Client: How does a binder grip a site where exposed aromatic and aliphatic side chains lie among arginines and lysines? It has to cover greasy surface while accommodating positive charge. The target is the ribonuclease P protein component from a Deltaproteobacteria bacterium.

Target sequence: MPVAVRPRQGLPASCRLRNSREYAQAWRQGQRCNTANFIVIALTGSATGARLGITVSRKVGNAVCRNRLKRWIREFFRVHRVAINSGVDLSIVARPGAAGLVHGQLEQELHEALRRLKVYGDA

Starting minibinder, 83 residues: EEESEEERDDKLLRPVIEEAREIIRKGEDSEYARQFLKSAGLYAKIVADDDEVPEELRKEVKKVLKKIRAYRAYLALRRNGYQ

In silico complex, binder last:
């Protein structure tokens, strides 16, 4: 399927963690990094290509805030996916402080988390 | 056909609290256990503080969170070497 540049926030189903079993596998078997505003879990060797699961509890904010954060996290993932090792499942949980982030701060924080998790290529 | 799984905390919550309970029940003291419980505690606190979570579930999560915090405190004392 030809993929033109898709700057939007939607990810194909093949790039998402889809059910409780996939989330559980990542959390039980993956490596984890807790940042000021996120819990980031990475599991290698589970699928072709990188996949993403996002959890934003209602405690983090209202629907507008939660959708904004999900959009920013998906955008971060899309931009960096080419650099992420194949077969990496990422689970990202937003902590309440994430509601106060601007986009650049979110990107920097998640980027550093992925560096610490050593999930970028050439690891 | 699919609801956003990111908006359904049930998919992540149950596996996380079950694994946390297992780690604590076994008395596991490994780097895995320490890191898992740190992340699980952070997530459990978010859910425990969420007034929109059904009360029965919040009570269950609060009970597990209390156990996580107590066990992590115990592990922290051992890590720091205090006698």
């Amino acid at each position: 399927m030809p993929v033109a540049v898709r700057p939007r926030q939607g990810l194909p189903a093949s790039c998402r963690l889809r059910n409780s079993r996939e989330y559980a596998q990542a959390w039980r078997q993956g490596q984890r990094c807790n940042t000021a505003n996120f819990i980031v879990i990475a599991l290698t060797g589970s699928a072709t290509g990188a996949r993403l699961g996002i959890t934003v509890s209602r405690k983090v904010g209202n629907a507008v805030c939660r959708n904004r954060l999900k959009r920013w996290i998906r955008e971060f993932f899309r931009v960096h996916r080419v650099a992420i090792n194949s077969g990496v499942d990422l689970s990202i949980v937003a902590r309440p402080g994430a509601a106060g982030l601007v986009h650049g701060q979110l990107e920097q924080e998640l980027h550093e988390a992925l560096r610490r998790l050593k999930v970028y290529g050439d690891a | 056909e699919e609801e956003s799984e990111e908006e359904r905390d049930d998919k992540l919550l149950r596996p996380v609290i079950e694994e946390a309970r297992e780690i604590i029940r076994k008395g596991e003291d490994s780097e895995y256990a320490r890191q898992f419980l740190k992340s699980a505690g952070l997530y459990a606190k978010i859910v425990a503080d969420d007034d929109e979570v059904p009360e029965e579930l919040r009570k269950e999560v609060k009970k597990v969170l209390k156990k996580i915090r107590a066990y992590r405190a115990y592990l922290a004392l051992r890590r720091n070497g205090y006698q």

Consultant: The binder lays two helices across that site. Every structure and effect here is a computational prediction, judged at the interface, and none is measured.

Client: What does the binder mutation Val47 to Phe, in helix 2, do?

Consultant: It is predicted to improve binding. Valine has no stable contact, whereas the ring reaches target Ser57, plausibly filling empty space. The binder also shifts, giving up some contacts while its Glu3 engages target Asn19 and Ser20. This mutant becomes the parent, the design against which a new mutation is compared.

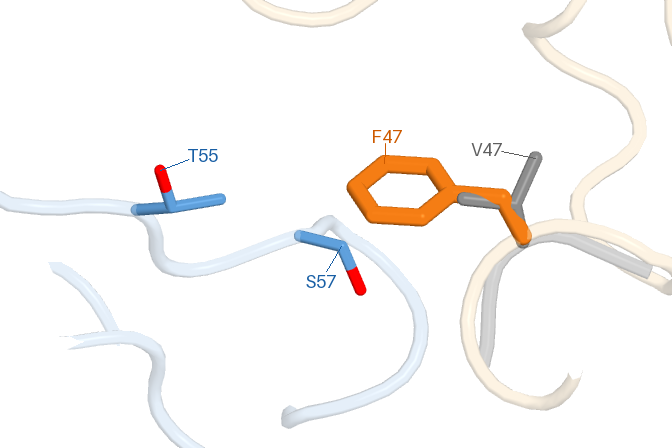
Val47 to Phe near target Thr55 and Ser57, with the old side chain gray, the new one orange and target residues blue. The close-ups each come from a single predicted structure, whose polar contacts are dashed; a bond that most other predictions lack is treated as absent in the text.

Client: And Phe36 to Glu, in the same helix?

Consultant: Predicted binding is severely impaired. Phenylalanine rests against target Trp27 and Arg32; glutamate offers only a salt bridge to Arg32, and binder Leu12 also loses Trp27. An ion pair apparently cannot replace that nonpolar cover.

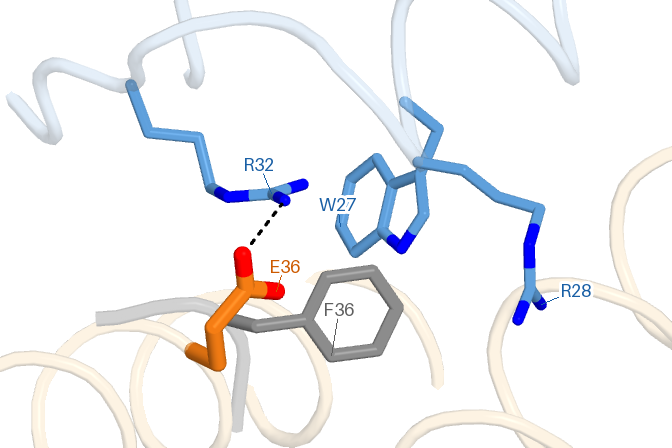
Phe36 to Glu, with target Trp27, Arg28 and Arg32.

Client: What about Glu1 to Ser, at the N-terminus?

Consultant: Modelled binding is essentially unchanged, so the parent stays. Glutamate only grazes target Arg18 and Asn19, and serine makes no lasting contact, so there seems little to lose.

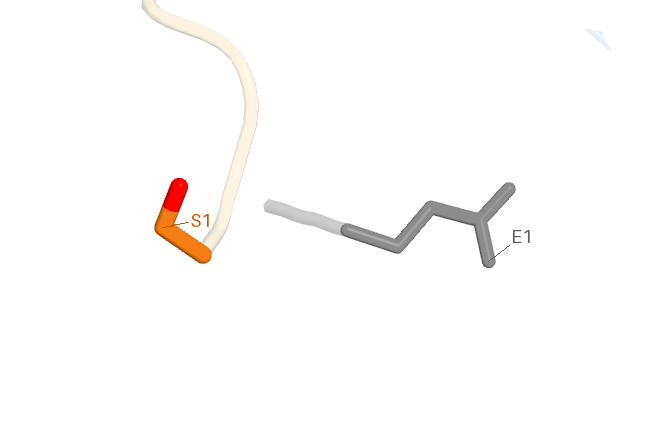
Glu1 to Ser, with the old binder overlaid on the new pose.

Client: Ser39 to Ala, in helix 2?

Consultant: That is predicted to impair binding. Alanine still touches target Trp27 and Arg32 but lacks the hydroxyl that hydrogen-bonds to Asn34, the likely cost.

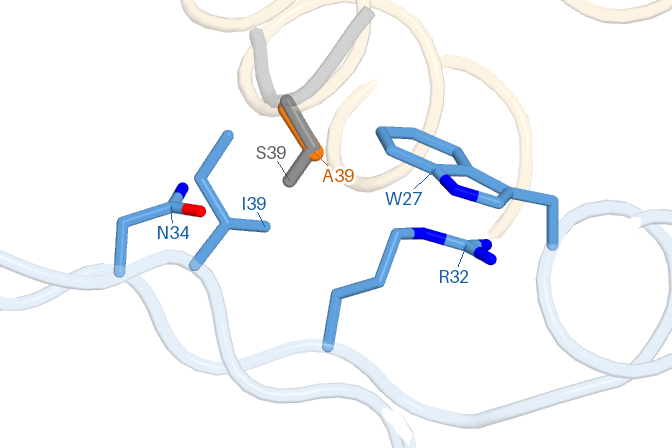
Ser39 to Ala, with target Trp27, Arg32, Asn34 and Ile39.

Client: How does Leu12 to Trp, in helix 1, fare?

Consultant: It is expected to impair binding greatly. Leucine nestles against target Tyr23, Ala24 and Trp27, while tryptophan meets Ser20 and Tyr23. The binder shifts and its Glu3 loses its contacts, suggesting the indole is too bulky.

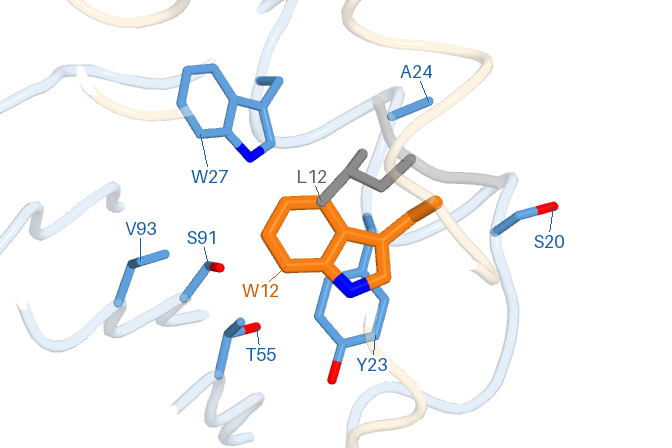
Leu12 to Trp, with target residues including Ser20, Tyr23, Ala24 and Trp27.

Client: And Glu5 to Trp, early in that helix?

Consultant: The prediction is a large impairment of binding. A salt bridge with target Lys70 gives way to packing against Arg16 and Leu52, and binder Glu6 swaps target Arg58 for Arg74. The new contacts apparently do not repay the lost pairings.

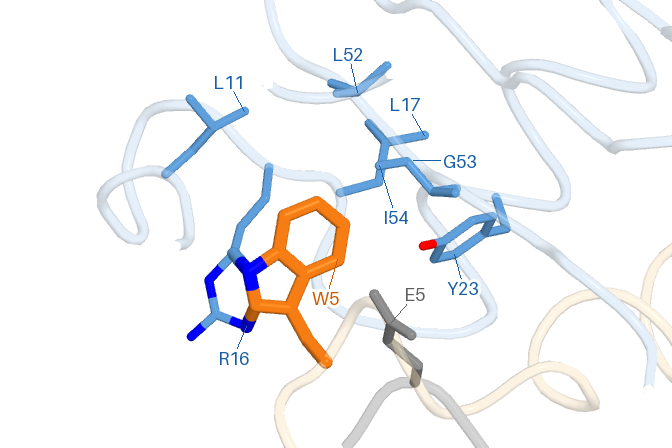
Glu5 to Trp, with the old binder overlaid on the new pose and target residues including Arg16 and Leu52.

Client: Asp50 to Asn, in the loop after helix 2?

Consultant: Binding is predicted to be impaired. Both residues only brush the target around Ser57 and Arg58, but binder Glu6 loses its bridge to target Arg58, and binder Glu3 a hydrogen bond to target Ser20. Negative charge may help near this basic patch.

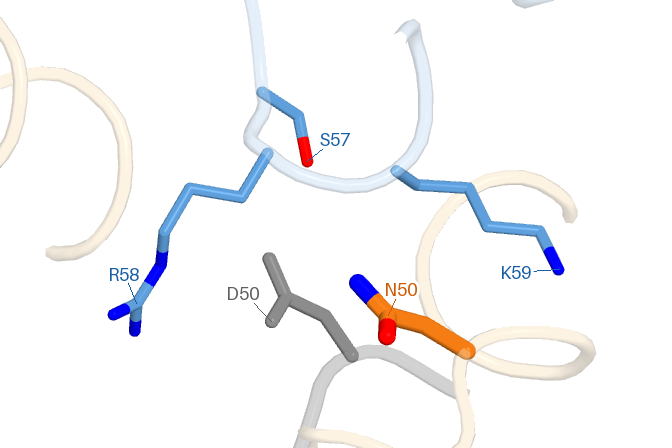
Asp50 to Asn, with target Ser57, Arg58 and Lys59.

Client: What follows from Glu6 to Pro, in helix 1?

Consultant: Computed binding is sharply impaired. The salt bridge to target Arg58 disappears, proline finds no stable partner, and binder Glu3 releases target Asn19 and Ser20. Proline's constrained backbone may also reshape the start of the helix.

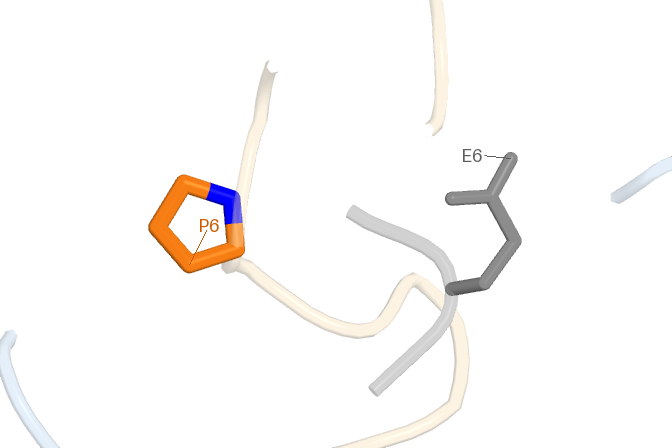
Glu6 to Pro, with the old binder overlaid on the new pose.

Client: Val16 to Phe, further along?

Consultant: This is predicted to impair binding heavily. Either side chain touches target Trp27, but with phenylalanine, binder Leu12 no longer does. The larger ring probably crowds a snug cluster.

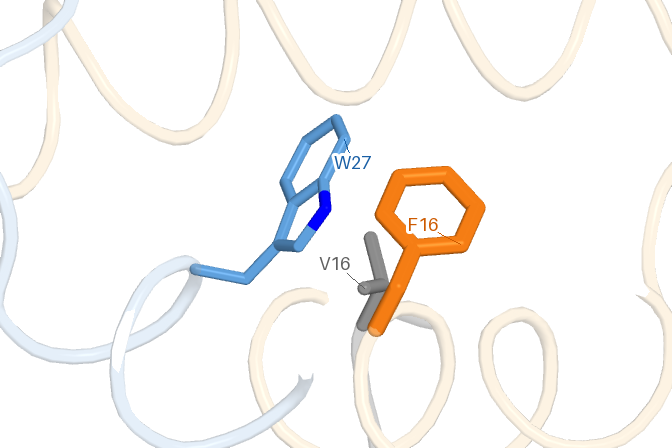
Val16 to Phe, with target Trp27.

Client: What about Glu5 to Gln?

Consultant: It strongly impairs predicted binding. Glutamine trades the bridge to target Lys70 for a hydrogen bond to the Ile54 backbone, and binder Glu3 and Arg8 lose contacts. Since both a similarly sized amide and tryptophan fall short, charge seems to matter here.

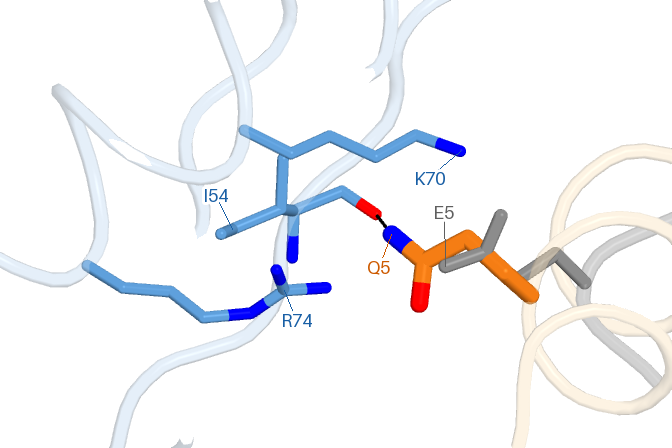
Glu5 to Gln, with target Ile54, Lys70 and Arg74.

Client: And Asp9 to Asn, also in helix 1?

Consultant: Binding is predicted to improve, and this mutant becomes the parent. Both residues merely skim target Thr55, so the contacts do not explain the gain.

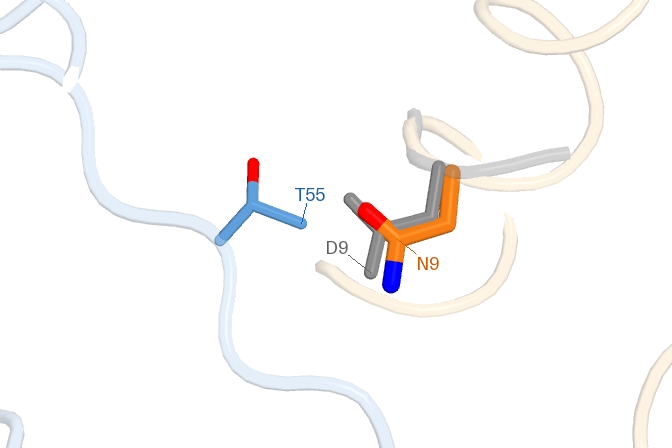
Asp9 to Asn, with target Thr55.

Client: Lys38 to Asp, in helix 2?

Consultant: Predicted binding stays about level, so lysine remains. Either residue hardly reaches target Asn34, which may be why reversing the charge matters little.

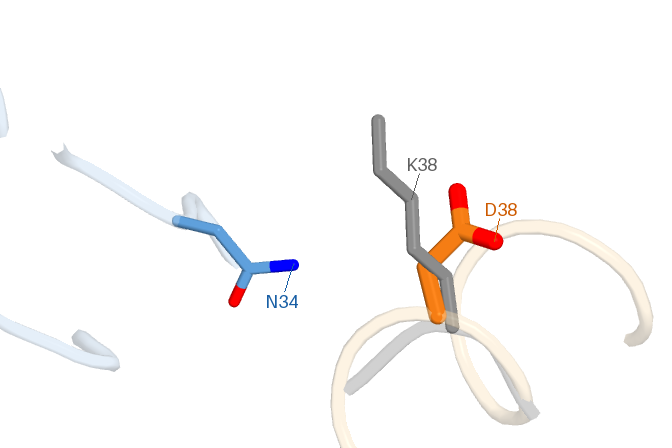
Lys38 to Asp, with target Asn34.

Client: And Lys38 to Gln?

Consultant: No real change in binding is expected, and the parent stands. Glutamine has the same glancing contact with target Asn34, consistent with a tolerant edge position.

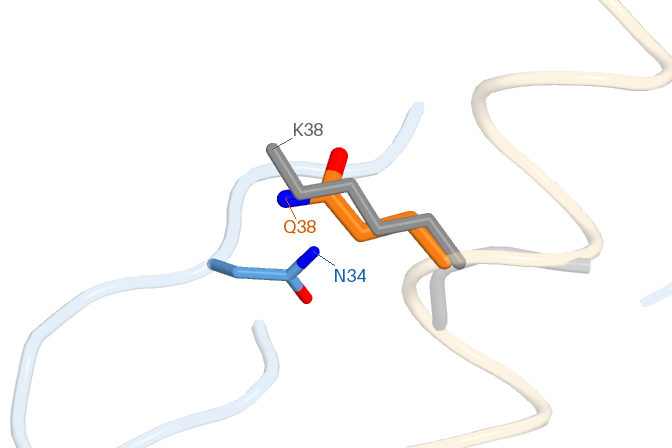
Lys38 to Gln, with target Asn34.

Client: What does Glu3 to Pro do, in the N-terminal loop?

Consultant: It is predicted to impair binding severely. Glutamate lies against target Asn19 and hydrogen-bonds to both the side chain and backbone of Ser20. Proline touches target Tyr23 instead, while binder Glu6 and Arg8 lose contacts. Those hydrogen bonds probably hold this end in place.

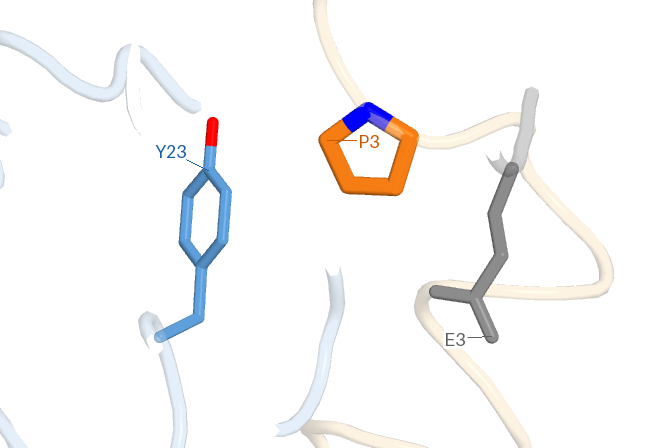
Glu3 to Pro near target Tyr23, with the old binder overlaid on the new pose.

Client: Glu52 to Trp, in the loop beyond helix 2?

Consultant: Modelled binding is impaired. Tryptophan still leans on target Arg58 but cannot form glutamate's salt bridge, and binder Asp50 loses target Lys59. An acid seems the better partner for this arginine.

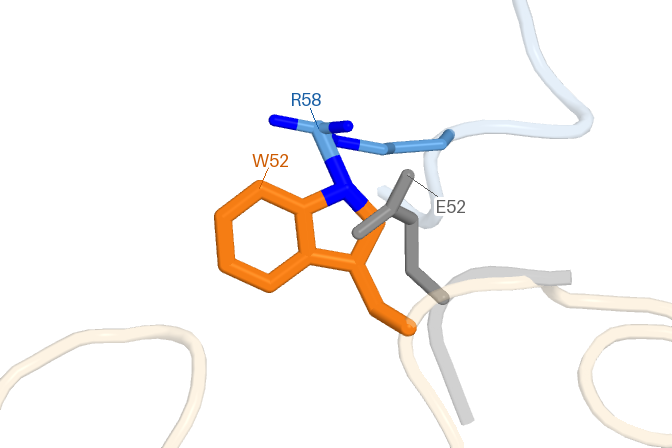
Glu52 to Trp, with target Arg58.

Client: How about Lys11 to Arg, in helix 1?

Consultant: The swap is expected to impair binding. Both touch target Ser20, but binder Arg8 loses target Asn19 and binder Gln35 loses target Arg32, so the cost may be indirect.

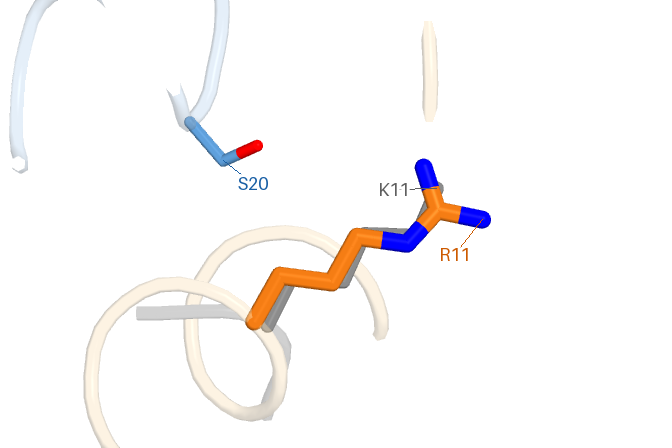
Lys11 to Arg, with target Ser20.

Client: And Phe47 to Ser?

Consultant: That impairs predicted binding. In the parent, the ring covers target Thr55 and Ser57. Serine holds neither, and binder Tyr43 loses target Val93, although binder Asp49 gains a bridge to target Lys59. Like valine, serine appears too short.

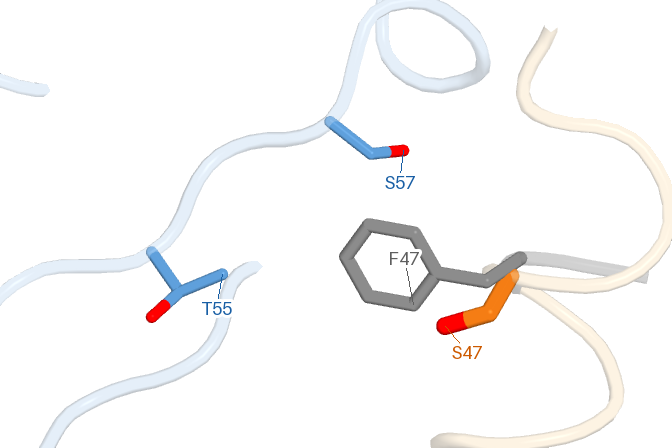
Phe47 to Ser, with target Thr55 and Ser57.

Client: Pro15 to Phe, in helix 1?

Consultant: It is predicted to improve binding, giving a new parent. Proline touches only target Ala24, while phenylalanine also reaches Arg28, and binder Tyr43 gains target Ile39. Aromatic rings pack well against arginine, and removing proline may also steady the helix.

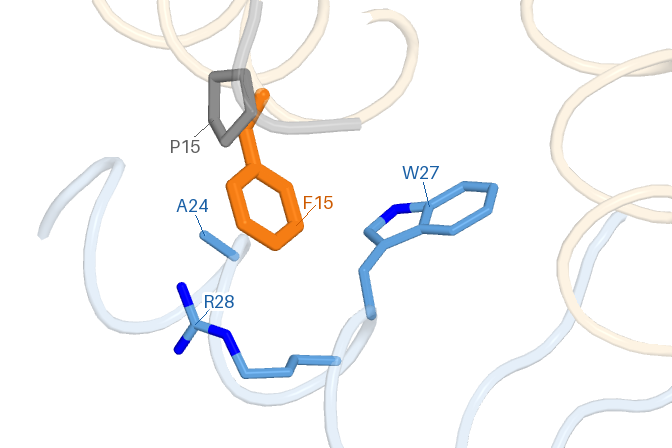
Pro15 to Phe, with target Ala24, Trp27 and Arg28.

Client: What about Gln35 to Ile, in helix 2?

Consultant: Computed binding is impaired, so glutamine stays. Both contact target Arg32, but with isoleucine, binder Phe36 loses that arginine. The branched side chain may disturb its neighbour's packing.

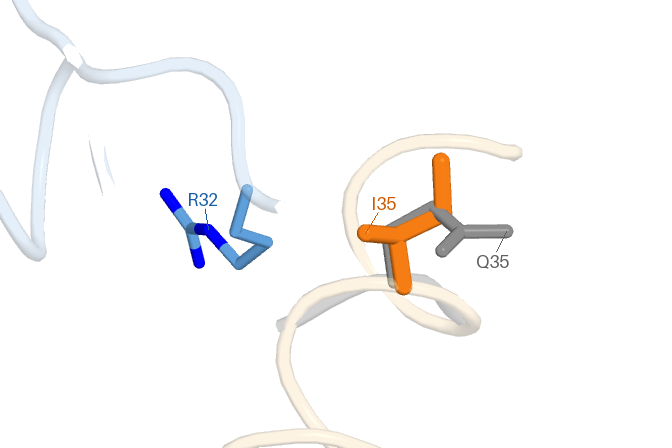
Gln35 to Ile, with target Arg32.

Client: Which design comes out best overall?

Consultant: The one combining Val47 to Phe, Asp9 to Asn and Pro15 to Phe. Its predicted binding is far better than the starting design's, and its interface is modelled with confidence.

Final sequence: EEESEEERNDKLLRFVIEEAREIIRKGEDSEYARQFLKSAGLYAKIFADDDEVPEELRKEVKKVLKKIRAYRAYLALRRNGYQ

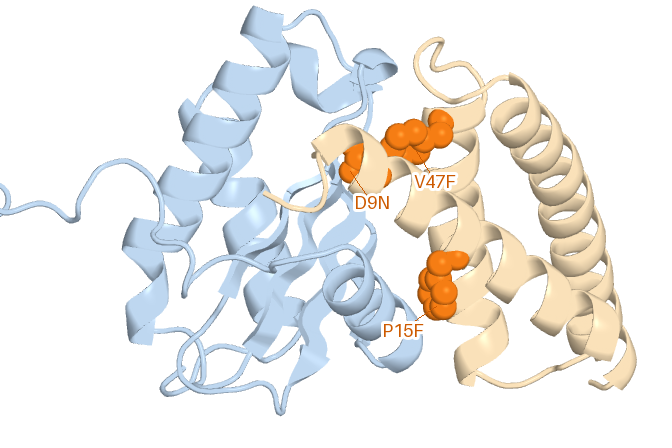
The final complex, with the target pale blue, the binder pale orange and side chains that differ from the start as orange spheres.

Client: So what does this target want from a binder?

Consultant: The predictions favor a closely fitted nonpolar core around target Trp27, with aliphatic Leu12 and Val16 and aromatic Phe36 on the binder. Rings suit binder positions 15 and 47, where they reach additional surface.

Around that core, they favor binder acids: Glu5 for target Lys70, Glu6, Asp50 and Glu52 near target Arg58, and Glu3 hydrogen-bonding to target Ser20. Binder Ser39 supplies a hydroxyl for target Asn34, and the binder's Lys11 and Gln35 are preferred to the replacements tried. Acid is not preferred everywhere, since binder position 9 does better with a neutral amide, and positions 1 and 38 appear tolerant.

The things to avoid on the binder are bulky rings at 12 and 16, an acid at 36, short side chains at 47, proline at 3 or 6, and loss of the acids that face the target's basic residues.